Design review: a minibinder against a Bacteroidales N-acetyltransferase

The surface covered by the binder consisted mainly of the exposed face of several strands in a Bacteroidales N-acetyltransferase, together with neighboring loops and parts of nearby helices. All structures and binding outcomes described here were computed, and none was measured.

Target sequence: MAEKEYKDSASRDGYIITLYTDNSSKIERLFIQRDTRKELEKIWRENSNGEPIPPTCSNTQYLGKKILDTFCNGERKGVIGDYEITREPNNSISLIRTYGKGNGMQGLRECAAHFGFEIDPKWNNRQIAPNLIKFIHKLDKADKDAKE

Starting binder, a helical design of 94 residues: SRKQELLREIERSFKKAAYLVAERAGSYEAEELMLTAPLEIKRAVEAGASAEAVKKIVRRYIDSTRVKVKDPRIRERLLAIRNRAERRIDEVLG

Structure prediction before any mutation:
């Protein structure tokens, strides 16, 4: 029986893919900057039972704190749905989405679409993830080569 | 655990460098790399990656970040972070 161990990983534009030796994967997205605000607004909409975003949440830091206060007992780190929200020591907001059970295909397809990677329609998750990782490594190498 | 202490140490040093890079070097791309690295490293360690595999991840991030940063003092600090992280990875995972 093959152990489920680390095989490879890649990240780009906040997407992180971790590949195991059986070609299963974990896909996550770290949201930074403008994308963070948009995703926090989505979290609020999905959890606020119709209440609008308070006008005092004019920036990302205030909205992230409000979400943590409202839905995560005021903790500096909280989990809501697929998201982990953290208030960093400098008060910036880190937001990570982990594509969980049943959503792994969604995450891989979103990542592929983001990078313009064409998925073979016959592939399952265990075929998509290794090929997507290789593609991301090629993009990173192309960037490094262009900086010469 | 020793692994958790390693991961916290890496997270602290990389995030501190990320904020410095954003503030002093004006590079959001470099900041993003340094914020992302601890998560990829954490997942690799949790997945049982070897010391060599984890060090490869560290080198990839530090080298890519140094390409985007021109300030020689920050570039030197990034190299020091890489060297310390690799030493600690060997001590804990080797």
């Amino acid at each position: 029986m093959a152990e489920k161990e680390y095989k490879d990983s890649a990240s780009r534009d906040g997407y992180i893919i971790t590949l195991y030796t059986d070609n299963s994967s974990k896909i996550e997205r770290l949201f930074i900057q403008r994308d963070t605000r948009k995703e926090l607004e989505k979290i609020w909409r999905e959890n606020s039972n119709g209440e609008p975003i308070p006008p005092t949440c004019s920036n990302t830091q205030y909205l992230g704190k409000k979400i943590l206060d409202t839905f995560c007992n005021g903790e500096r780190k909280g989990v809501i749905g697929d998201y982990e929200i953290t208030r960093e020591p400098n008060n910036s907001i880190s937001l990570i989405r982990t594509y969980g059970k049943g959503n792994g295909m969604q995450g891989l397809r979103e990542c592929a679409a983001h990078f313009g990677f064409e998925i073979d329609p016959k592939w399952n998750n265990r075929q998509i993830a290794p090929n997507l990782i290789k593609f991301i490594h090629k993009l990173d190498k192309a960037d490094k080569d262009a900086k010469e | 655990s020793r692994k958790q202490e390693l991961l916290r140490e890496i997270e602290r040093s990389f995030k501190k460098a990320a904020y410095l890079v954003a503030e002093r070097a004006g590079s959001y791309e470099a900041e993003e790399l340094m914020l992302t690295a601890p998560l990829e490293i954490k997942r690799a360690v949790e997945a049982g990656a070897s010391a060599e595999a984890v060090k490869k991840i560290v080198r990839r991030y530090i080298d890519s970040t140094r390409v985007k940063v021109k300030d020689p003092r920050i570039r030197e600090r990034l190299l020091a972070i890489r060297n310390r992280a690799e030493r600690r990875i060997d001590e804990v995972l080797g």

The binder's second helix lay across the target's strands, passing Ile16 and reaching the loop residue Tyr6, while its first and third helices touched the flanks. A script chose the mutations, all in the binder. Each candidate was made from the incumbent, the best design up to that point, and compared with it.

Candidate 1. p.Tyr28Pro replaced a second-helix tyrosine that had rested against the target's Gln33. The candidate was predicted to bind about as well as the incumbent, which stayed. Proline made no lasting contact with the target, suggesting that the tyrosine's contact had contributed little.

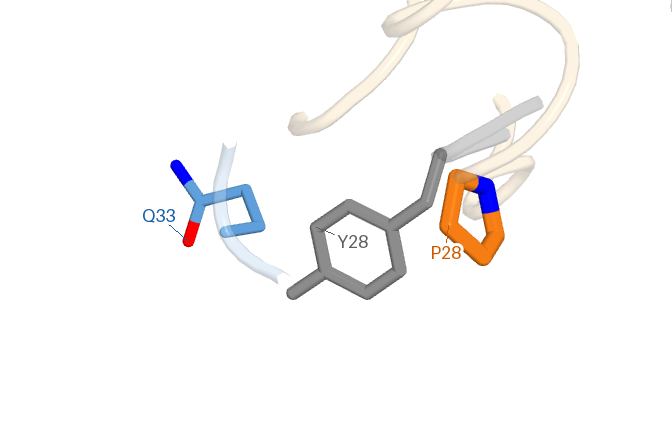
The p.Tyr28Pro site beside target Gln33, with the old side chain in gray, the new one in orange and target residues in blue. Here and below, any dashes link polar atoms that lie close in one sampled model; a bond that most other predictions lack is treated as absent in the text.

Candidate 2. p.Glu40Asp shortened a second-helix side chain that had hydrogen-bonded to the target's Ser9 and Ser11 and packed against Ser9, Ala10 and Ile16. The mutation strongly disfavored predicted binding and was dropped. Aspartate kept the Ser9 bond and Ile16 contact but lost Ser11 and Ala10, and binder Arg43 no longer packed against target Glu28. With the charge unchanged, the likely problem was insufficient reach.

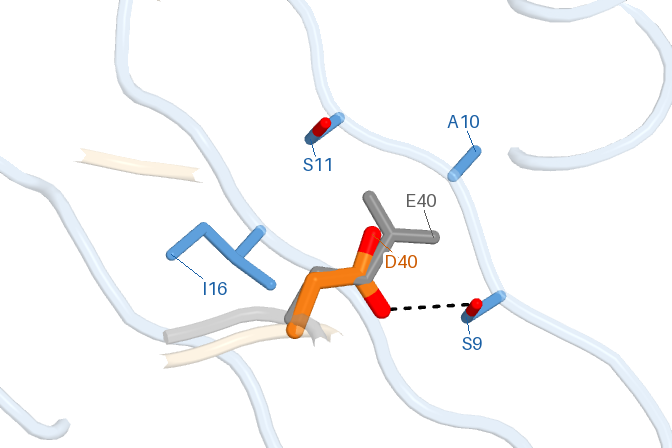
The p.Glu40Asp site with target Ser9, Ala10, Ser11 and Ile16.

Candidate 3. p.Leu39Pro + p.Glu40Ile changed the leucine lying on the target's Ile16 and Ile96, along with the serine-binding glutamate beside it. In predicted binding, the incumbent held a large advantage. The candidate could not be placed reliably on the target. Proline may have distorted the helix, and isoleucine has no side-chain hydrogen-bonding group, but the effects could not be separated.

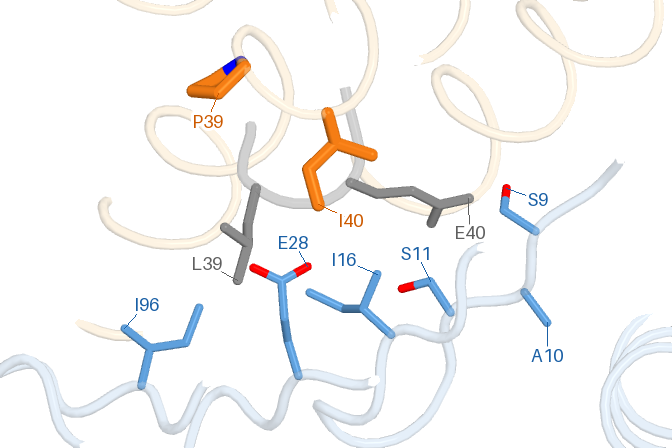
The p.Leu39Pro + p.Glu40Ile sites with target Ser9, Ser11, Ile16 and Ile96.

Candidate 4. p.Leu39Lys changed only the leucine that covered target Ile16 and Ile96. Following this mutation, the target was expected to be bound far less well than by the incumbent. Lysine still touched both isoleucines, so the cost probably came from putting a charged group on a hydrophobic patch.

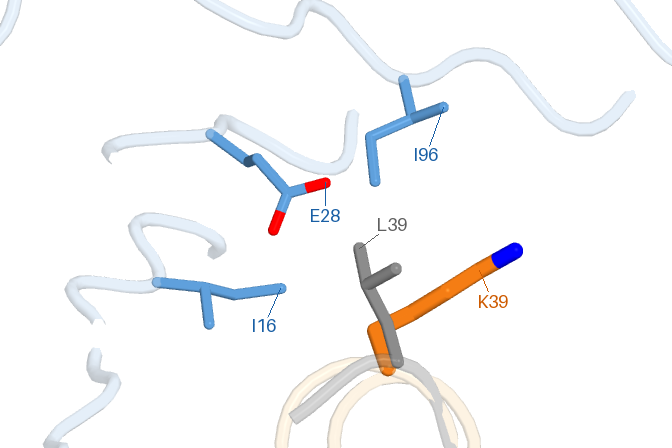
The p.Leu39Lys site with target Ile16, Glu28 and Ile96.

Candidate 5. p.Ala44Met enlarged a second-helix residue that had sat against the target's Tyr6. It weighed heavily against binding in the prediction and was not kept. Methionine still touched Tyr6, but binder Ala53 lost that ring, and binder Glu40 stopped packing against target Ser9 and Ala10. A new salt bridge from binder Arg60 to target Asp140 did not compensate. The larger side chain probably crowded a close fit.

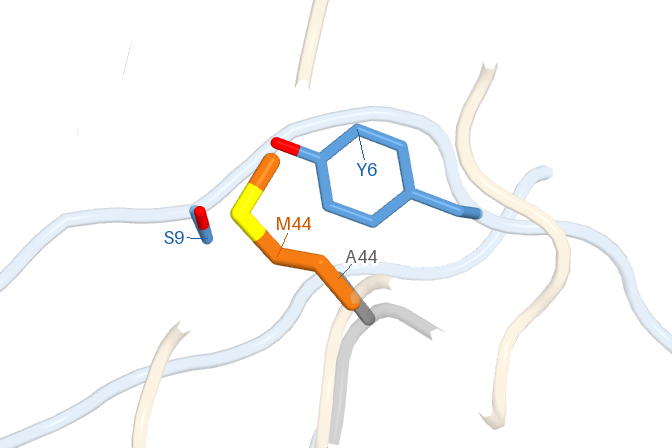
The p.Ala44Met site with target Tyr6 and Ser9.

Candidate 6. p.Ala49Val altered another alanine touching target Tyr6, in the loop between the binder's second and third helices. The computed comparison went to the incumbent by a wide margin. No dependable bound arrangement emerged, leaving the cause uncertain, though branched valine may have been too bulky for the turn or the space beside the ring.

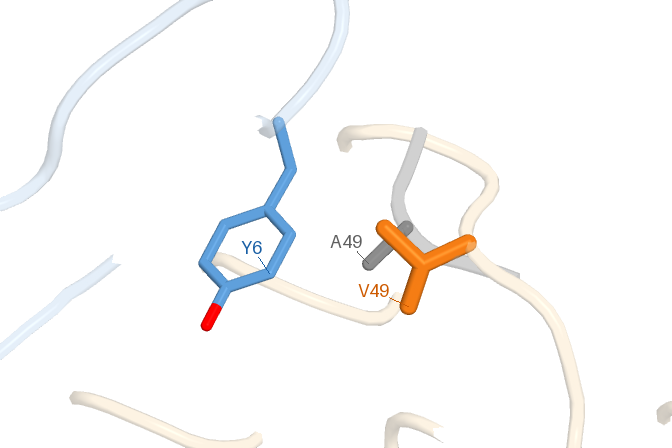
The p.Ala49Val site with target Tyr6.

Candidate 7. p.Glu31Met replaced a second-helix glutamate that had only grazed the target's Gln33. Predicted binding stayed about level, and the incumbent remained. Methionine did pack against Gln33, but covering this polar residue apparently offered little.

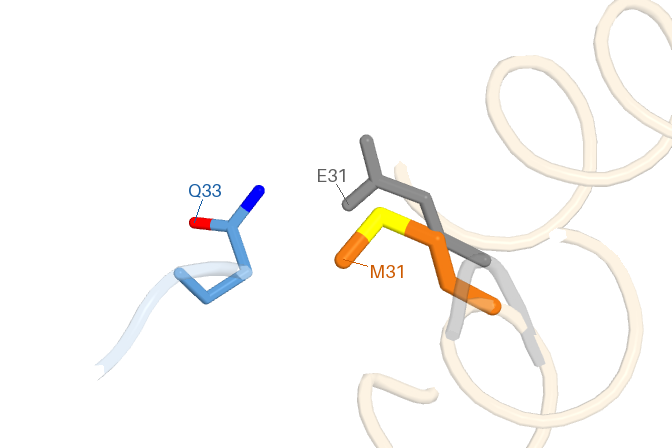
The p.Glu31Met site with target Gln33.

Candidate 8. p.Val67Arg lengthened a third-helix residue that had touched the target's Lys147. The mutation favored predicted binding, and this candidate became the incumbent. Arginine packed against Lys144 in the same target helix. Its longer chain may have reached that surface more easily, but both residues are positively charged, and the contacts did not fully explain the gain.

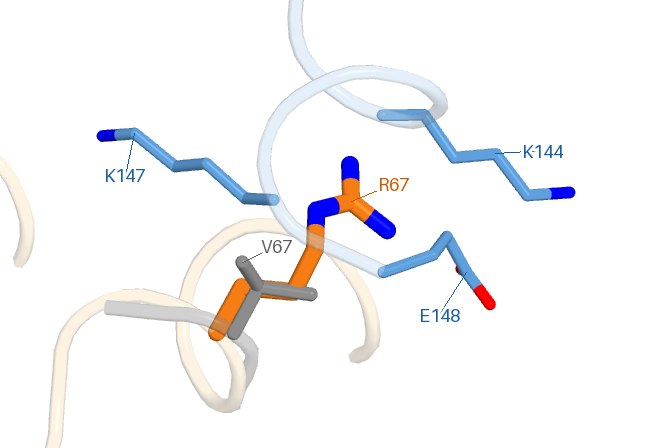
The p.Val67Arg site with target Lys144, Lys147 and Glu148.

Candidate 9. p.Arg60His changed a third-helix arginine that had brushed the target's Ser9, Ala10, Ser11 and Asp140. The advantage in predicted binding lay with the incumbent. Histidine settled against Asp140, and the contacts gave no clear reason for the decline.

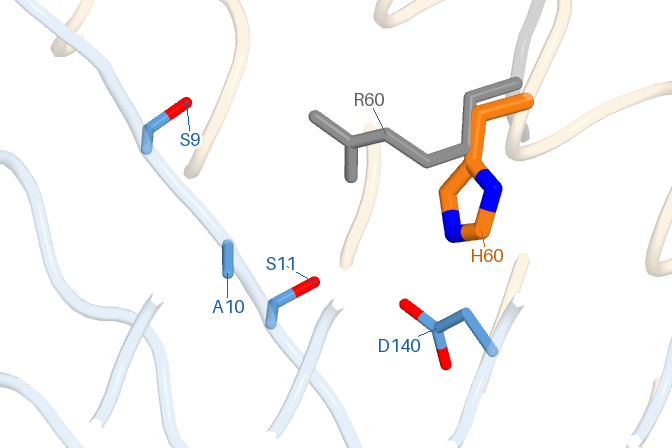
The p.Arg60His site with target Ser9, Ala10, Ser11 and Asp140.

Candidate 10. p.Ala47Gln + p.Arg67Glu changed two separate sites. Ala47, late in the second helix, had packed against target Tyr6 and Tyr20 and shared a backbone hydrogen bond with Tyr6, while Arg67 had touched target Lys144. This candidate was predicted to bind far worse than the incumbent, and its position on the target was unresolved. Crowding by glutamine near Tyr6 was plausible, but neither mutation was tested alone.

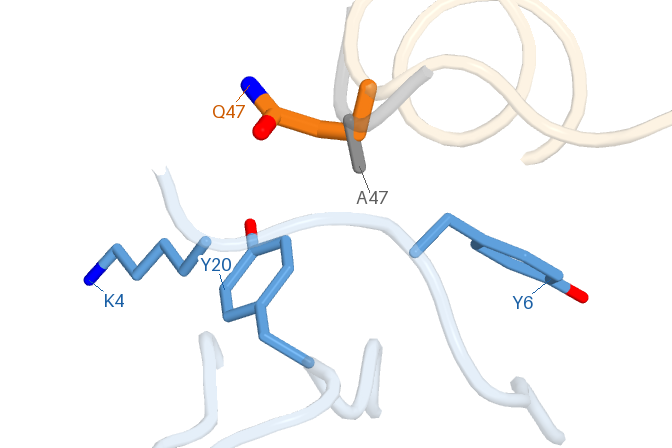
The p.Ala47Gln site with target Lys4, Tyr6 and Tyr20.

Candidate 11. p.Glu40Arg reversed the charge of the residue that had bonded to target Ser9 and Ser11. It strongly disfavored computed binding and was dropped. Arginine still bonded to both serines, added a bond to the Ser9 backbone and touched Ala10 and Ile16, so the contacts alone did not explain the loss. Taken with aspartate, the result suggested that the site needed both glutamate's length and its acidic end.

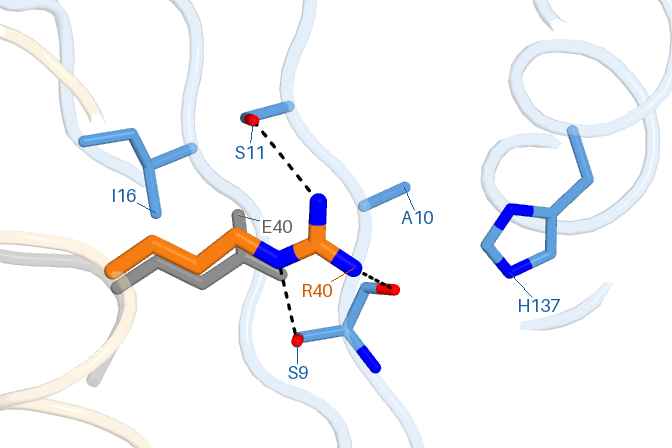
The p.Glu40Arg site with target Ser9, Ala10, Ser11, Ile16 and His137.

Candidate 12. p.Glu32His replaced a second-helix glutamate that had touched target Ile32, bonded to the Gly14 backbone and lain against the like-charged Asp13. The predicted advantage went to the candidate, which became the incumbent. Histidine packed against target Asp13, Leu30 and Ile32 and hydrogen-bonded to the Leu30 backbone. It probably relieved charge repulsion while supplying a ring able both to pack and to bond.

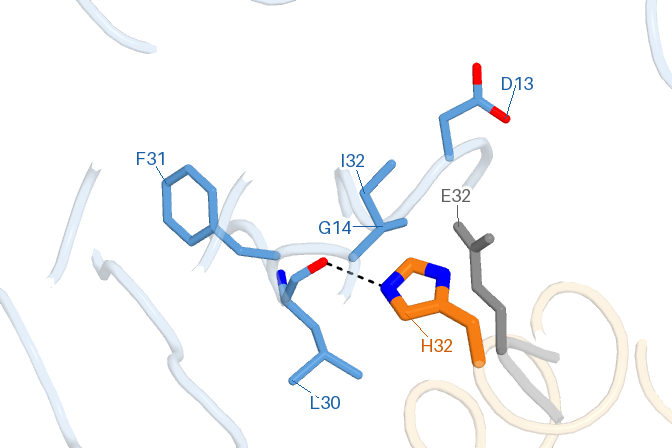
The p.Glu32His site with target Asp13, Gly14, Leu30, Phe31 and Ile32.

Candidate 13. p.Lys15Glu reversed a first-helix charge that had formed a salt bridge with the target's Glu88. The target was expected to be bound about as well as by the incumbent, which stayed. The new glutamate sat near Glu88 despite their like charges, and binder Tyr19 lost contact with target Asn90. This flank appeared to matter little.

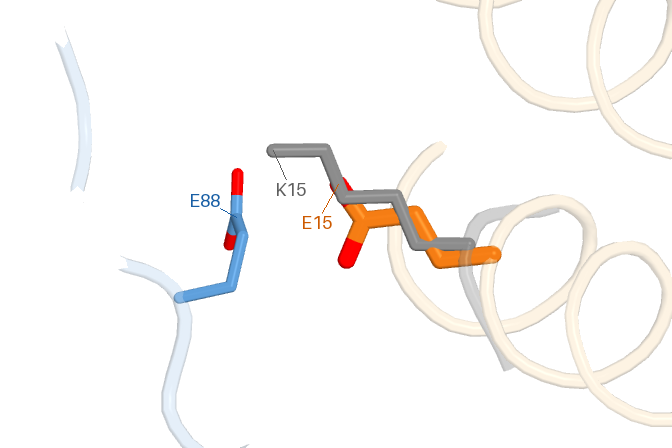
The p.Lys15Glu site with target Glu88.

Candidate 14. p.Ala44Met revisited the alanine against target Tyr6, now in a binder carrying Arg67 and His32. The mutation strongly disfavored predicted binding and was discarded. Methionine touched Tyr6, and binder Ala53 again lost it. Binder Arg60 also lost a bond to the target's Ser9 backbone, and Arg67 lost a contact with target Lys147. The repeated result supported a lack of room beside Tyr6.

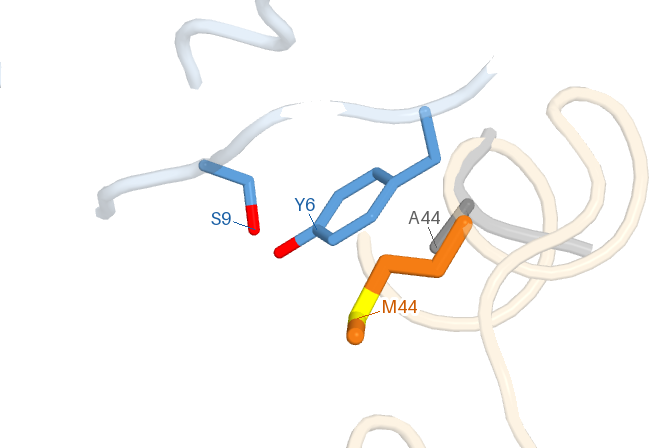
The p.Ala44Met site with target Tyr6 and Ser9.

Candidate 15. p.Tyr19Glu + p.Tyr28Glu replaced two tyrosines. Tyr19, in the first helix, had hydrogen-bonded to target Glu88 and packed against Glu88, Pro89 and Asn90, whereas Tyr28 had no persistent target contact in this incumbent. The candidate won the computed comparison and became the incumbent. Glu19 made no stable contact, but binder Glu28 packed against target Ile32 and Arg34, forming a salt bridge and a backbone hydrogen bond with the latter. Binder Glu29 also paired with Arg34, and His32 gained contact with target Phe31 and a bond to the Ile32 backbone. Charge pairing around Arg34 was a plausible explanation, although neither mutation was isolated.

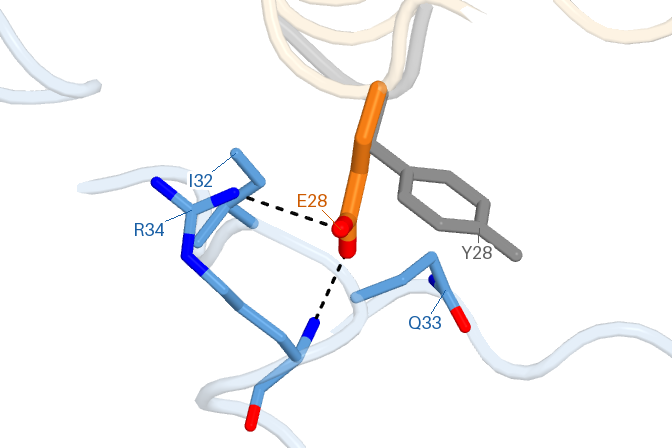
The p.Tyr28Glu site with target Ile32, Gln33 and Arg34.

Candidate 16. p.His32Val removed the ring that had touched target Asp13, Leu30, Phe31 and Ile32 and bonded to the backbones of Leu30 and Ile32. Following the mutation, predicted binding was weaker than the incumbent's. Valine touched only Ile32. Binder Glu28 shifted toward target Gln33, losing its packing on Ile32 and Arg34 and its backbone bond to Arg34. Simply lacking a negative charge thus seemed insufficient here, and histidine's reach and hydrogen bonding probably mattered too.

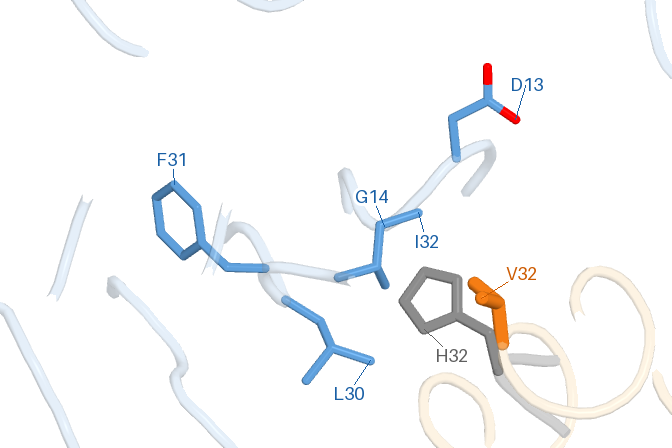
The p.His32Val site with target Asp13, Gly14, Leu30, Phe31 and Ile32.

Candidate 17. p.Arg60Ser shortened an arginine that, in this incumbent, hydrogen-bonded to target Ser11 and the Ser9 backbone. Its influence on predicted binding was roughly neutral, and the incumbent stayed. Serine had no consistent target contact, so those bonds appeared dispensable. The earlier decline with histidine may therefore have reflected an awkwardly placed ring more than the loss of arginine.

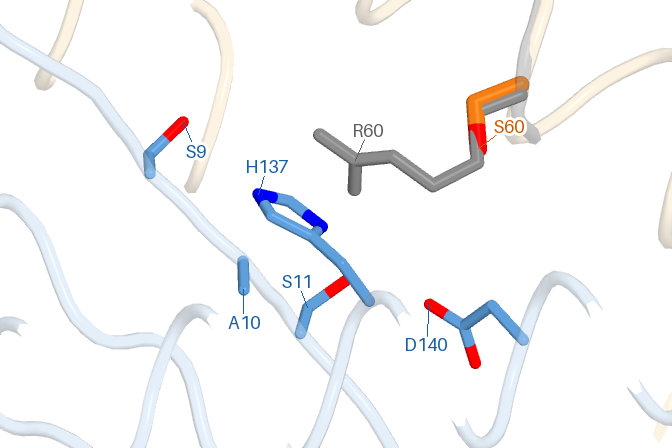
The p.Arg60Ser site with target Ser9, Ala10, Ser11, His137 and Asp140.

The best design overall was candidate 15, carrying p.Tyr19Glu + p.Tyr28Glu + p.Glu32His + p.Val67Arg. It was predicted to bind far better than the starting design, with a confidently modelled interface.

Final sequence: SRKQELLREIERSFKKAAELVAERAGSEEAEHLMLTAPLEIKRAVEAGASAEAVKKIVRRYIDSTRRKVKDPRIRERLLAIRNRAERRIDEVLG

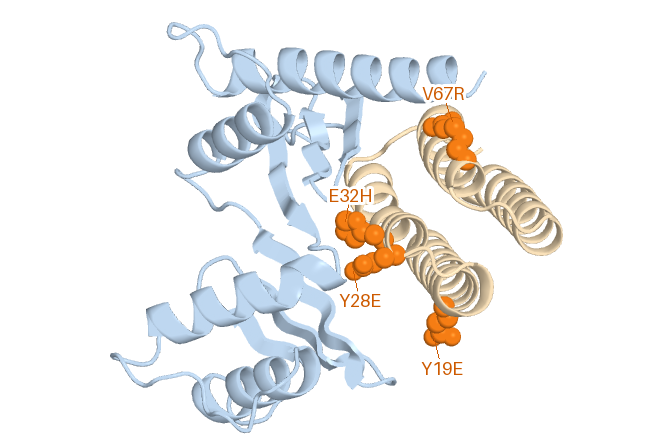
The final complex, with the target in pale blue, the binder in pale orange and side chains differing from the start as orange spheres.

The predictions favored a binder anchored through its second helix, with hydrophobic Leu39 over target Ile16 and Ile96 and Glu40 reaching target Ser9 and Ser11. Around target Tyr6 they favored small side chains: alanine at binder positions 44 and 49, and probably 47. Binder Thr36, Arg43, Ala53 and Tyr61 also held their contacts in the final model but were never varied.

Toward the edges, the predictions favored histidine at binder position 32 against the target's Leu30–Ile32 stretch, arginine at 67 beside target Lys144 and Lys147 and, less certainly, acidic residues at 28 and 29 facing target Arg34. Binder positions 15 and 31 tolerated the changes tried, and 60 accepted serine though not histidine. The changes to avoid, on this computed evidence, were added bulk beside Tyr6, a positive charge on the isoleucine patch, and shortening or reversing the charge of Glu40.